Client: A glycine set in a helix leaves a patch of bare backbone at this site on my target, a type 11 methyltransferase from Bacteroidota.

The target sequence is: MKTVEIFKTDVRDEKNACKIIKFLLAKYNNVYKINFDLEDEDNILRVEANRTEIKIRDIIQTVVGLGYRCERIK

My starting nanobody is: QVQLQESGGGLVQPGGSLRLSCAASGTIVSENVMGWYRQAPGKERELVASIFPEGLTNYAESVEGRFTISRDNVKNTLYLQMNSLKPEDTAMYYCRDGLTDSWGQGTQVTVSS

Predicted complex (target, then binder):
Amino acid sequence: MKTVEIFKTDVRDEKNACKIIKFLLAKYNNVYKINFDLEDEDNILRVEANRTEIKIRDIIQTVVGLGYRCERIK
Amino acid sequence: QVQLQESGGGLVQPGGSLRLSCAASGTIVSENVMGWYRQAPGKERELVASIFPEGLTNYAESVEGRFTISRDNVKNTLYLQMNSLKPEDTAMYYCRDGLTDSWGQGTQVTVSS
Repeated sequence: MKTVEIFKTDVRDEKNACKIIKFLLAKYNNVYKINFDLEDEDNILRVEANRTEIKIRDIIQTVVGLGYRCERIK
Repeated sequence: QVQLQESGGGLVQPGGSLRLSCAASGTIVSENVMGWYRQAPGKERELVASIFPEGLTNYAESVEGRFTISRDNVKNTLYLQMNSLKPEDTAMYYCRDGLTDSWGQGTQVTVSS
């Protein structure tokens, strides 16, 4: 079963987005598909999983711990 | 109601050391991402260091190798060991619980001869 979670962030450039993606992929053993849509005014972080749970709290804490804002969009 | 109380700030000479403490209540420091931030006059508040629930740490480039974030889970307290202090480290230092977006009142660190 494929699931998707969307987060509003204040990540503004591709370099920092790439660092966050690499950090998240390493932390979760590459089980998620992760990308940013920086053209969106909300600097969207998209996380997709297939047949595994998306650990929403952990993702938010990780992005915040790297120095950014992160809020789930329901 | 999360309460965070910083202490340990003060006046110190360049090259000196300070250890900041943040006593927490209403949250468990080992369960949420915890961080130290600082704000100098006329500047934006910036992340200095963070520690994740699993113990992984993250540092601002300007302090890496000089500052160490840690915690004592028995005392529910967050620490920042600051070594080799520079005048540019002068700021109000704040403890933050990143999940609840809770902040302490801040403790002043002043590095001057």

How do they meet?

Consultant: All structures and outcomes here are computed, and none has been tested experimentally. Numbering runs sequentially along each chain, with no antibody scheme.

That glycine is target Gly65, and its backbone hydrogen-bonds with Ser50 and Asn58 of the binder's CDR2. In the same loop, Phe52 and Leu56 rest against target Phe23, and Glu54 forms a salt bridge with target Lys27. CDR1 hydrogen-bonds to target Arg57 and Gln61, while Leu99 of CDR3 lies against both. Framework Leu47 touches target Gly67.

Client: If we swap Phe52Met/Leu56Pro into the binder, does it hold on any differently?

Consultant: Not really; the prediction is about the same, so the starting design remains the incumbent, our best so far. Met52 keeps the ring's contacts with target Phe23, Thr62 and Gly65, suggesting that a flexible hydrophobic chain can serve here. Pro56 gives up target Phe23, while binder Val33 picks up target Val64.

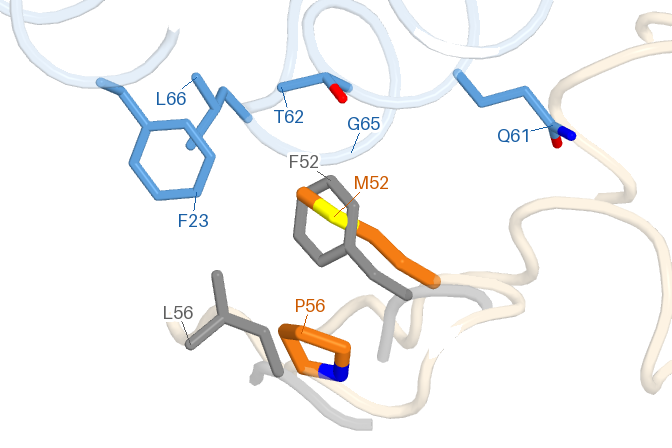
Phe52Met/Leu56Pro is shown with old side chains gray, new ones orange and target residues, including Phe23, Thr62 and Gly65, blue. Each close-up shows one of several predicted models, with close polar atoms joined by dashes; the text follows the consensus of the predictions, so the two can differ.

Client: After Ser50Gly/Gly98Pro, does it bind more or less avidly?

Consultant: Less avidly, by prediction, with no reliable bound arrangement. Gly50 lacks the hydroxyl that bonds to target Gly65, and proline stiffens CDR3 where Gly98 grazes target Val64. Either could be responsible.

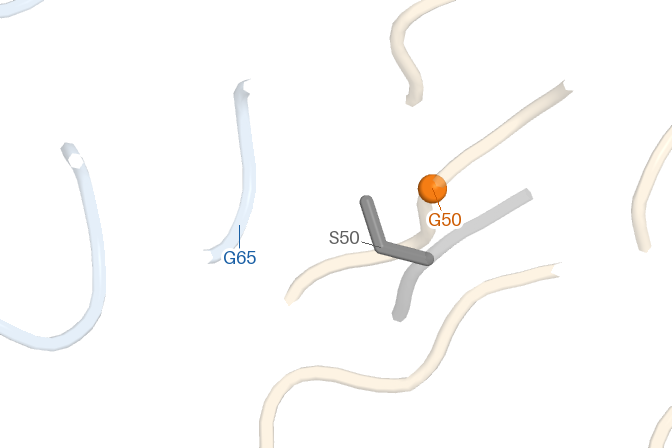
Ser50Gly is shown beside target Gly65.

Client: Would Gly98Arg/Leu99His bind better or worse than the incumbent?

Consultant: Worse, as modelled, and its placement is uncertain. Arginine may crowd target Val64, or the more polar histidine may poorly replace leucine against target Arg57 and Gln61.

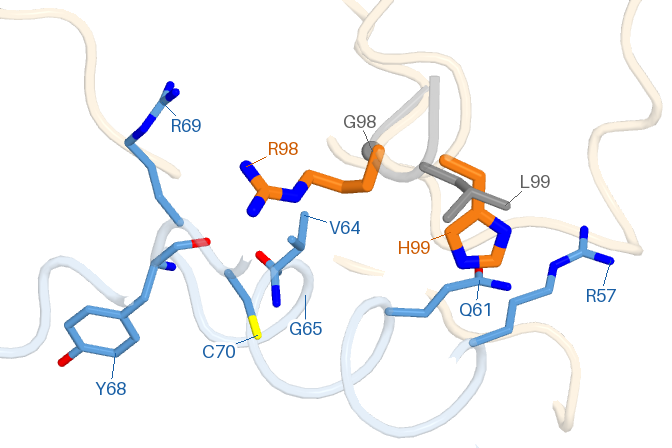
Gly98Arg/Leu99His is overlaid on the earlier pose, near target Arg57, Gln61 and Val64.

Client: I only have budget for improvements. Does Val33Ile/Pro53Gly qualify?

Consultant: It doesn't; predicted binding goes down, with no clear docking position. Binder Val33 lies against target Gln61 and bonds to it through the backbone, so extra bulk might disturb that fit. Binder Pro53 only brushes the same glutamine, but glycine could loosen CDR2.

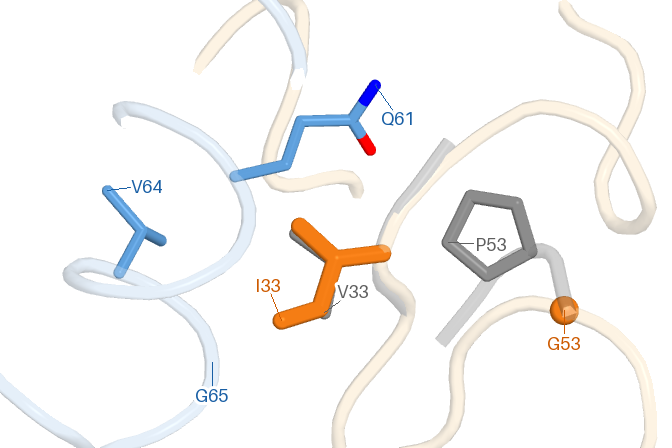
Val33Ile/Pro53Gly is overlaid on the earlier pose, near target Gln61, Val64 and Gly65.

Client: Would Asn58Phe hurt how the binder sticks?

Consultant: No, it is predicted to help, and it becomes the incumbent. This CDR2 position trades its hydrogen bond to target Gly65 for packing against target Leu66. Covering a hydrophobic side chain probably repays more than a bond that water can also supply.

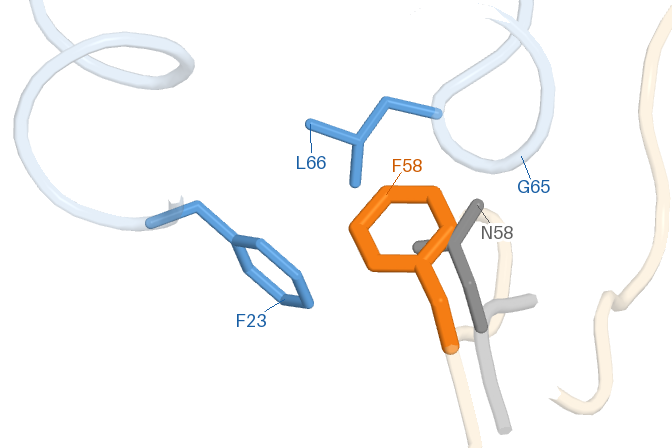
Asn58Phe is shown with target Phe23, Gly65 and Leu66.

Client: With Leu56Glu/Gly98Leu swapped in, is the hold any different?

Consultant: Yes, the modelled hold is far weaker, and no dependable complex emerges. Glu56 puts a charge where leucine meets target Phe23, and Leu98 adds bulk near target Val64. This trial cannot separate the two.

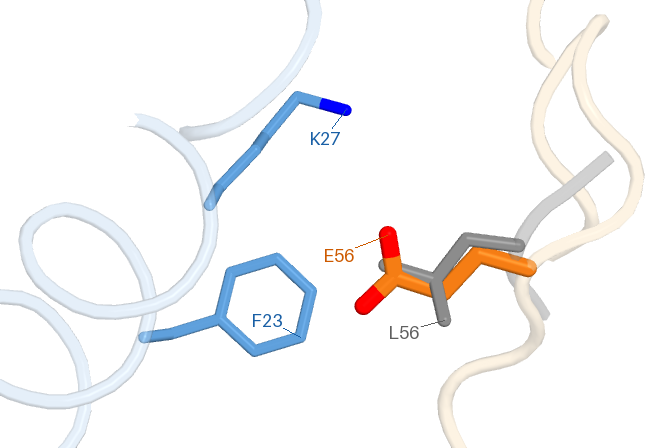
Leu56Glu is shown with target Phe23 and Lys27.

Client: Is binding more or less avid after Phe52Ser?

Consultant: Far less avid, the prediction says, with no settled pose. Serine is probably too small and polar to cover target Phe23, Thr62 and Gly65 as phenylalanine and methionine do.

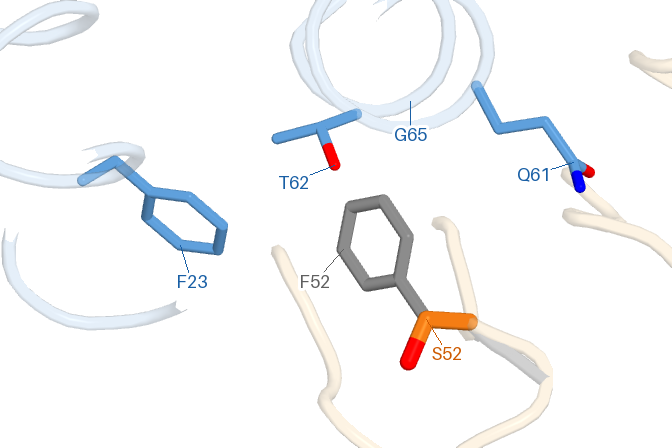
Phe52Ser is overlaid on the earlier pose, near target Phe23, Thr62 and Gly65.

Client: Would Arg96Leu/Gly98Lys do better or worse than the incumbent?

Consultant: Far worse, with no trustworthy placement computed. Both original CDR3 residues only skim target Val64, so lost contacts explain little. The loop's shape may depend on them, or lysine may not fit.

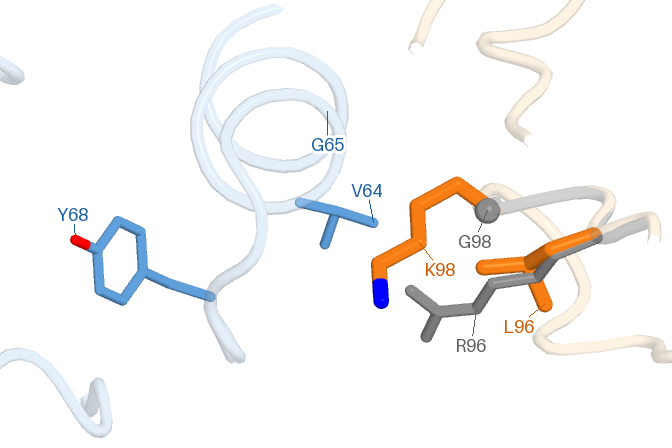
Arg96Leu/Gly98Lys is overlaid on the earlier pose, near target Val64, Gly65 and Tyr68.

Client: Does Pro53Phe/Leu99Asn earn a place in my budget?

Consultant: No; expected binding falls sharply, and the pose is unresolved. Phe53 puts a large ring where proline just reaches target Gln61, while Asn99 removes hydrophobic cover from target Arg57 and Gln61. Both are plausible costs.

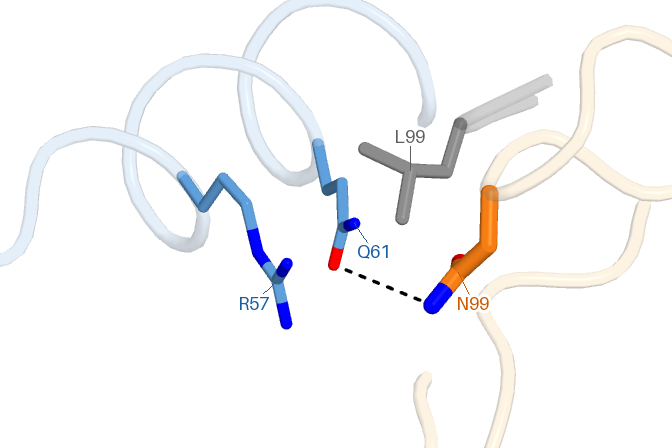
Leu99Asn is shown with target Arg57 and Gln61.

Client: Would Gly98Leu alone hurt?

Consultant: Yes, it is predicted to hurt badly, leaving no convincing complex. This change alone could therefore account for the Leu56Glu/Gly98Leu result. Probably there is little room beside target Val64, or CDR3 needs a backbone bend that glycine allows.

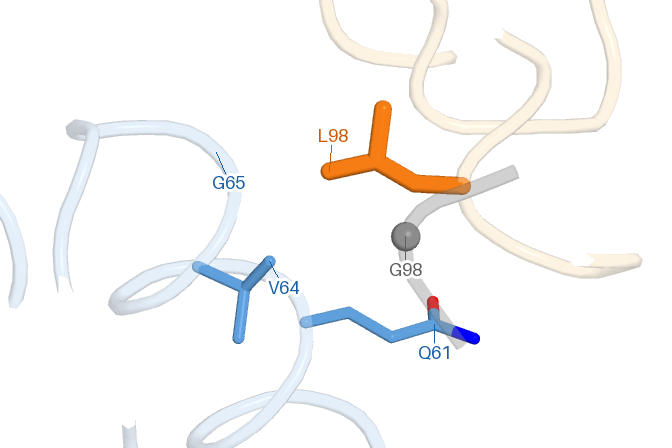
Gly98Leu is shown with target Gln61, Val64 and Gly65.

Client: If we swap in Phe52Leu/Leu56Glu, does the hold change?

Consultant: Yes, it is predicted to hold better, and both changes join the incumbent. Leu52 sits against target Gln61 and Thr62, and Glu56 forms a salt bridge with target Lys27. Both positions release target Phe23, which binder Phe58 now covers. Binder Val33 and Pro53 gain packing on target Val64 and Gln61 respectively, while binder Leu47 loses target Leu66. The benefit may come from this general resettling.

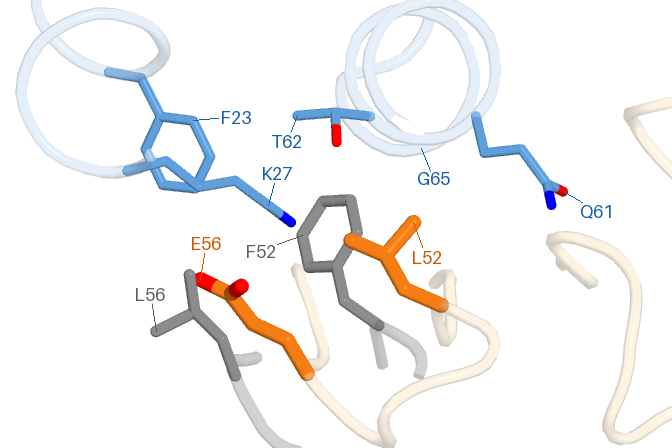
Phe52Leu/Leu56Glu is shown with target Phe23, Lys27, Gln61 and Thr62.

Client: After Asn32Tyr, does it bind more or less avidly?

Consultant: Less avidly, as computed. The CDR1 asparagine hydrogen-bonds to target Arg57, whereas tyrosine makes only glancing contact with target Arg57 and Gln61. Binder Leu99 also slips off that glutamine. Tyrosine is perhaps too long to place its hydroxyl for the bond.

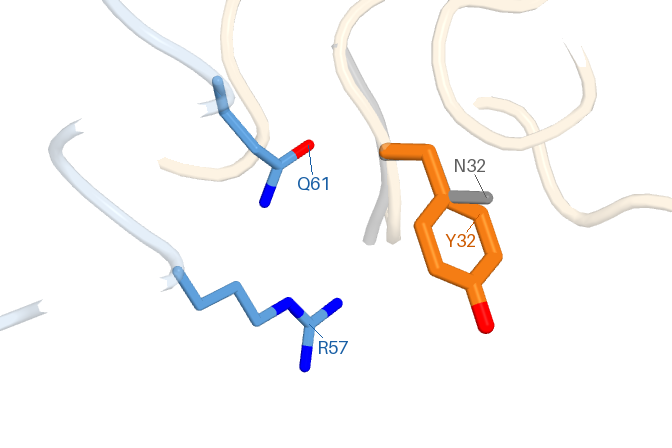
Asn32Tyr is shown with target Arg57 and Gln61.

Client: Would Ser50Gly/Leu99Lys bind better or worse than the incumbent?

Consultant: Far worse in the prediction, with no assured pose. The hydroxyl that bonds to target Gly65 is gone, and lysine replaces the leucine on target Gln61, bringing positive charge near target Arg57. Repulsion may compound the lost bond.

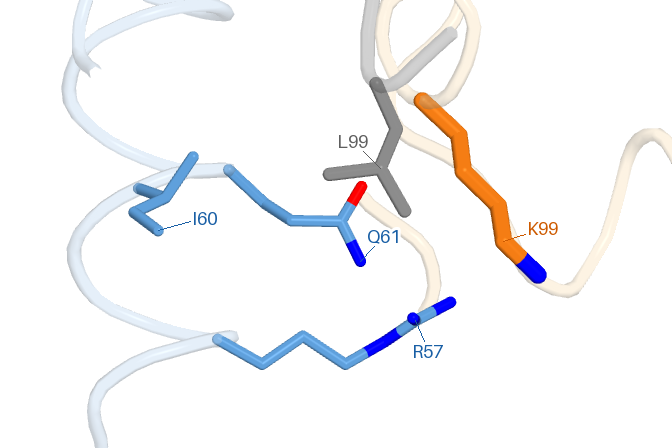
Leu99Lys is overlaid on the earlier pose, near target Arg57, Ile60 and Gln61.

Client: Does Ser50Gly/Pro53Tyr qualify for the budget?

Consultant: It doesn't; computed binding drops steeply, and the binder cannot be placed reliably. Besides losing the serine's bond to target Gly65, it replaces a compact proline, now nestled against target Gln61, with a ring that may not fit.

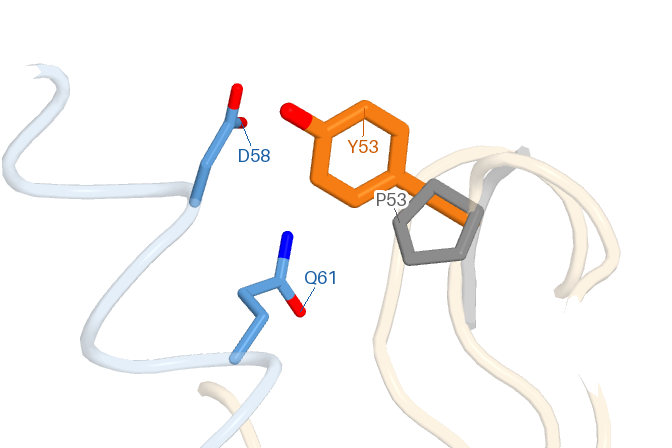
Pro53Tyr is overlaid on the earlier pose, near target Asp58 and Gln61.

Client: Would Leu52Trp hurt how it sticks?

Consultant: Yes, the predicted loss is large. Tryptophan keeps leucine's contacts, adds target Gly65 and Leu66, and hydrogen-bonds to the backbone of target Gln61. But binder Phe58 loses target Phe23 and Gly65, and binder Pro53 loses target Gln61. The big ring seems to gain its contacts at its neighbours' expense.

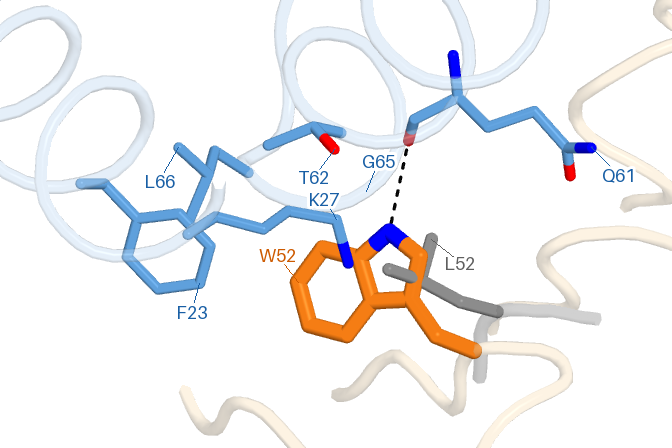
Leu52Trp is shown with target Phe23, Gln61, Thr62, Gly65 and Leu66.

Client: If we swap in Asn32His/Glu56Leu, does it hold any differently?

Consultant: Yes, the modelled hold improves, making this the incumbent. His32 preserves the hydrogen bond to target Arg57, and the restored Leu56 exchanges the salt bridge with target Lys27 for contact with target Phe23. Binder Glu54 now lies near the like-charged target Asp58, apparently a tolerable cost. Neither change can be credited alone.

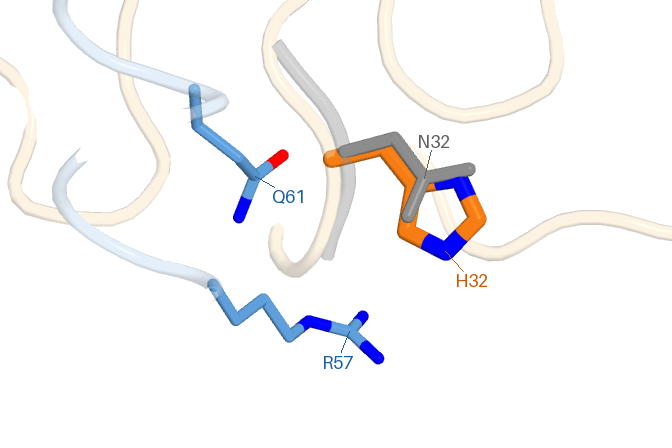
Asn32His is shown with target Arg57 and Gln61.

Client: Does Ser50Thr make binding more or less avid?

Consultant: Less avid, by prediction. Threonine keeps both the bond and the packing at target Gly65, so local contacts don't explain it. Binder Glu31 does lose its backbone bond to target Arg57, hinting that the extra methyl shifts the binder.

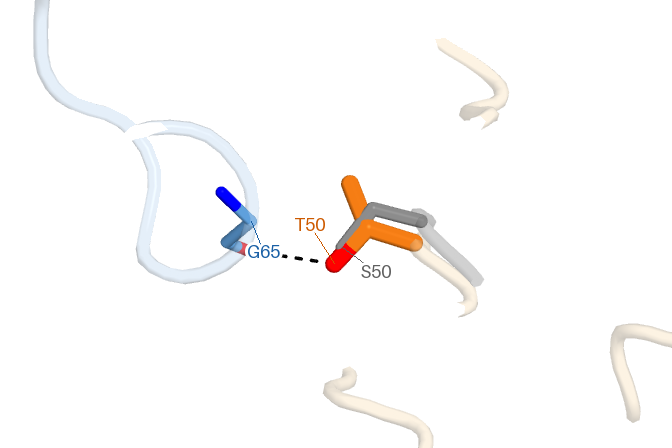
Ser50Thr is shown beside target Gly65.

Client: Would Glu31Phe/Ser50Leu bind better or worse than the incumbent?

Consultant: Far worse, as modelled, with no well-defined complex. Binder Glu31 bonds to target Arg57 and Gln61 through its backbone, which phenylalanine could in principle preserve. Leu50 has no hydroxyl and may crowd target Gly65, making it the likelier cause, though it isn't tested alone.

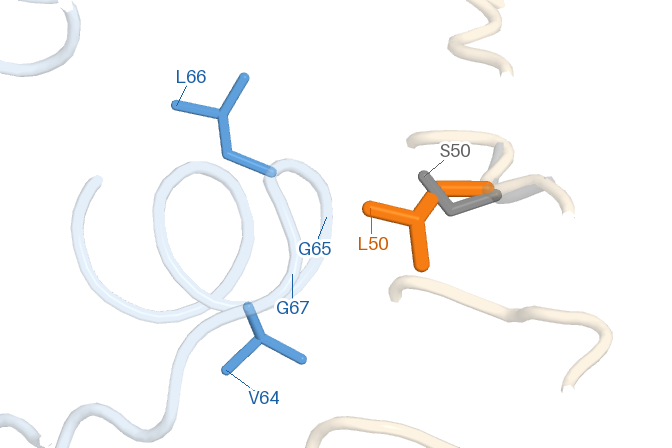
Ser50Leu is overlaid on the earlier pose, near target Val64, Gly65, Leu66 and Gly67.

Client: Which design comes out best overall?

Consultant: The one carrying Asn32His/Phe52Leu/Asn58Phe, which is predicted to bind far better than the start, with a confidently modelled interface.

Its sequence is: QVQLQESGGGLVQPGGSLRLSCAASGTIVSEHVMGWYRQAPGKERELVASILPEGLTFYAESVEGRFTISRDNVKNTLYLQMNSLKPEDTAMYYCRDGLTDSWGQGTQVTVSS

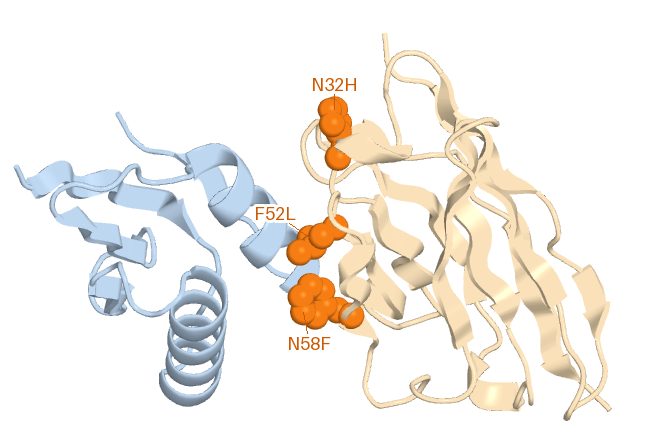
The final complex shows the target in pale blue, the binder in pale orange and the side chains that differ from the start as orange spheres.

Client: So what does this target want from a binder?

Consultant: The predictions favor a close fit at target Gly65, with hydrophobic cover beside it. Binder Ser50 supplies the small hydroxyl for that backbone, where even threonine does worse. Binder Phe58 covers target Phe23, Gly65 and Leu66, with binder Leu56 also on the phenylalanine, although position 56 tolerates other chemistry. Binder position 52 suits a moderately sized hydrophobic residue against target Thr62; avoid serine and tryptophan.

Around target Arg57 and Gln61, they favor backbone bonds from binder Glu31 and Val33, and a compact hydrogen-bonding side chain, histidine or asparagine, at binder position 32. Binder Pro53 and Leu99 add packing here and seem worth keeping, though they are only replaced in paired changes. Binder Glu54 pairs with target Lys27 but is never varied.

Finally, they favor keeping binder Gly98 despite its scant contact, and avoiding bulk that wins contacts for one residue while costing its neighbours theirs.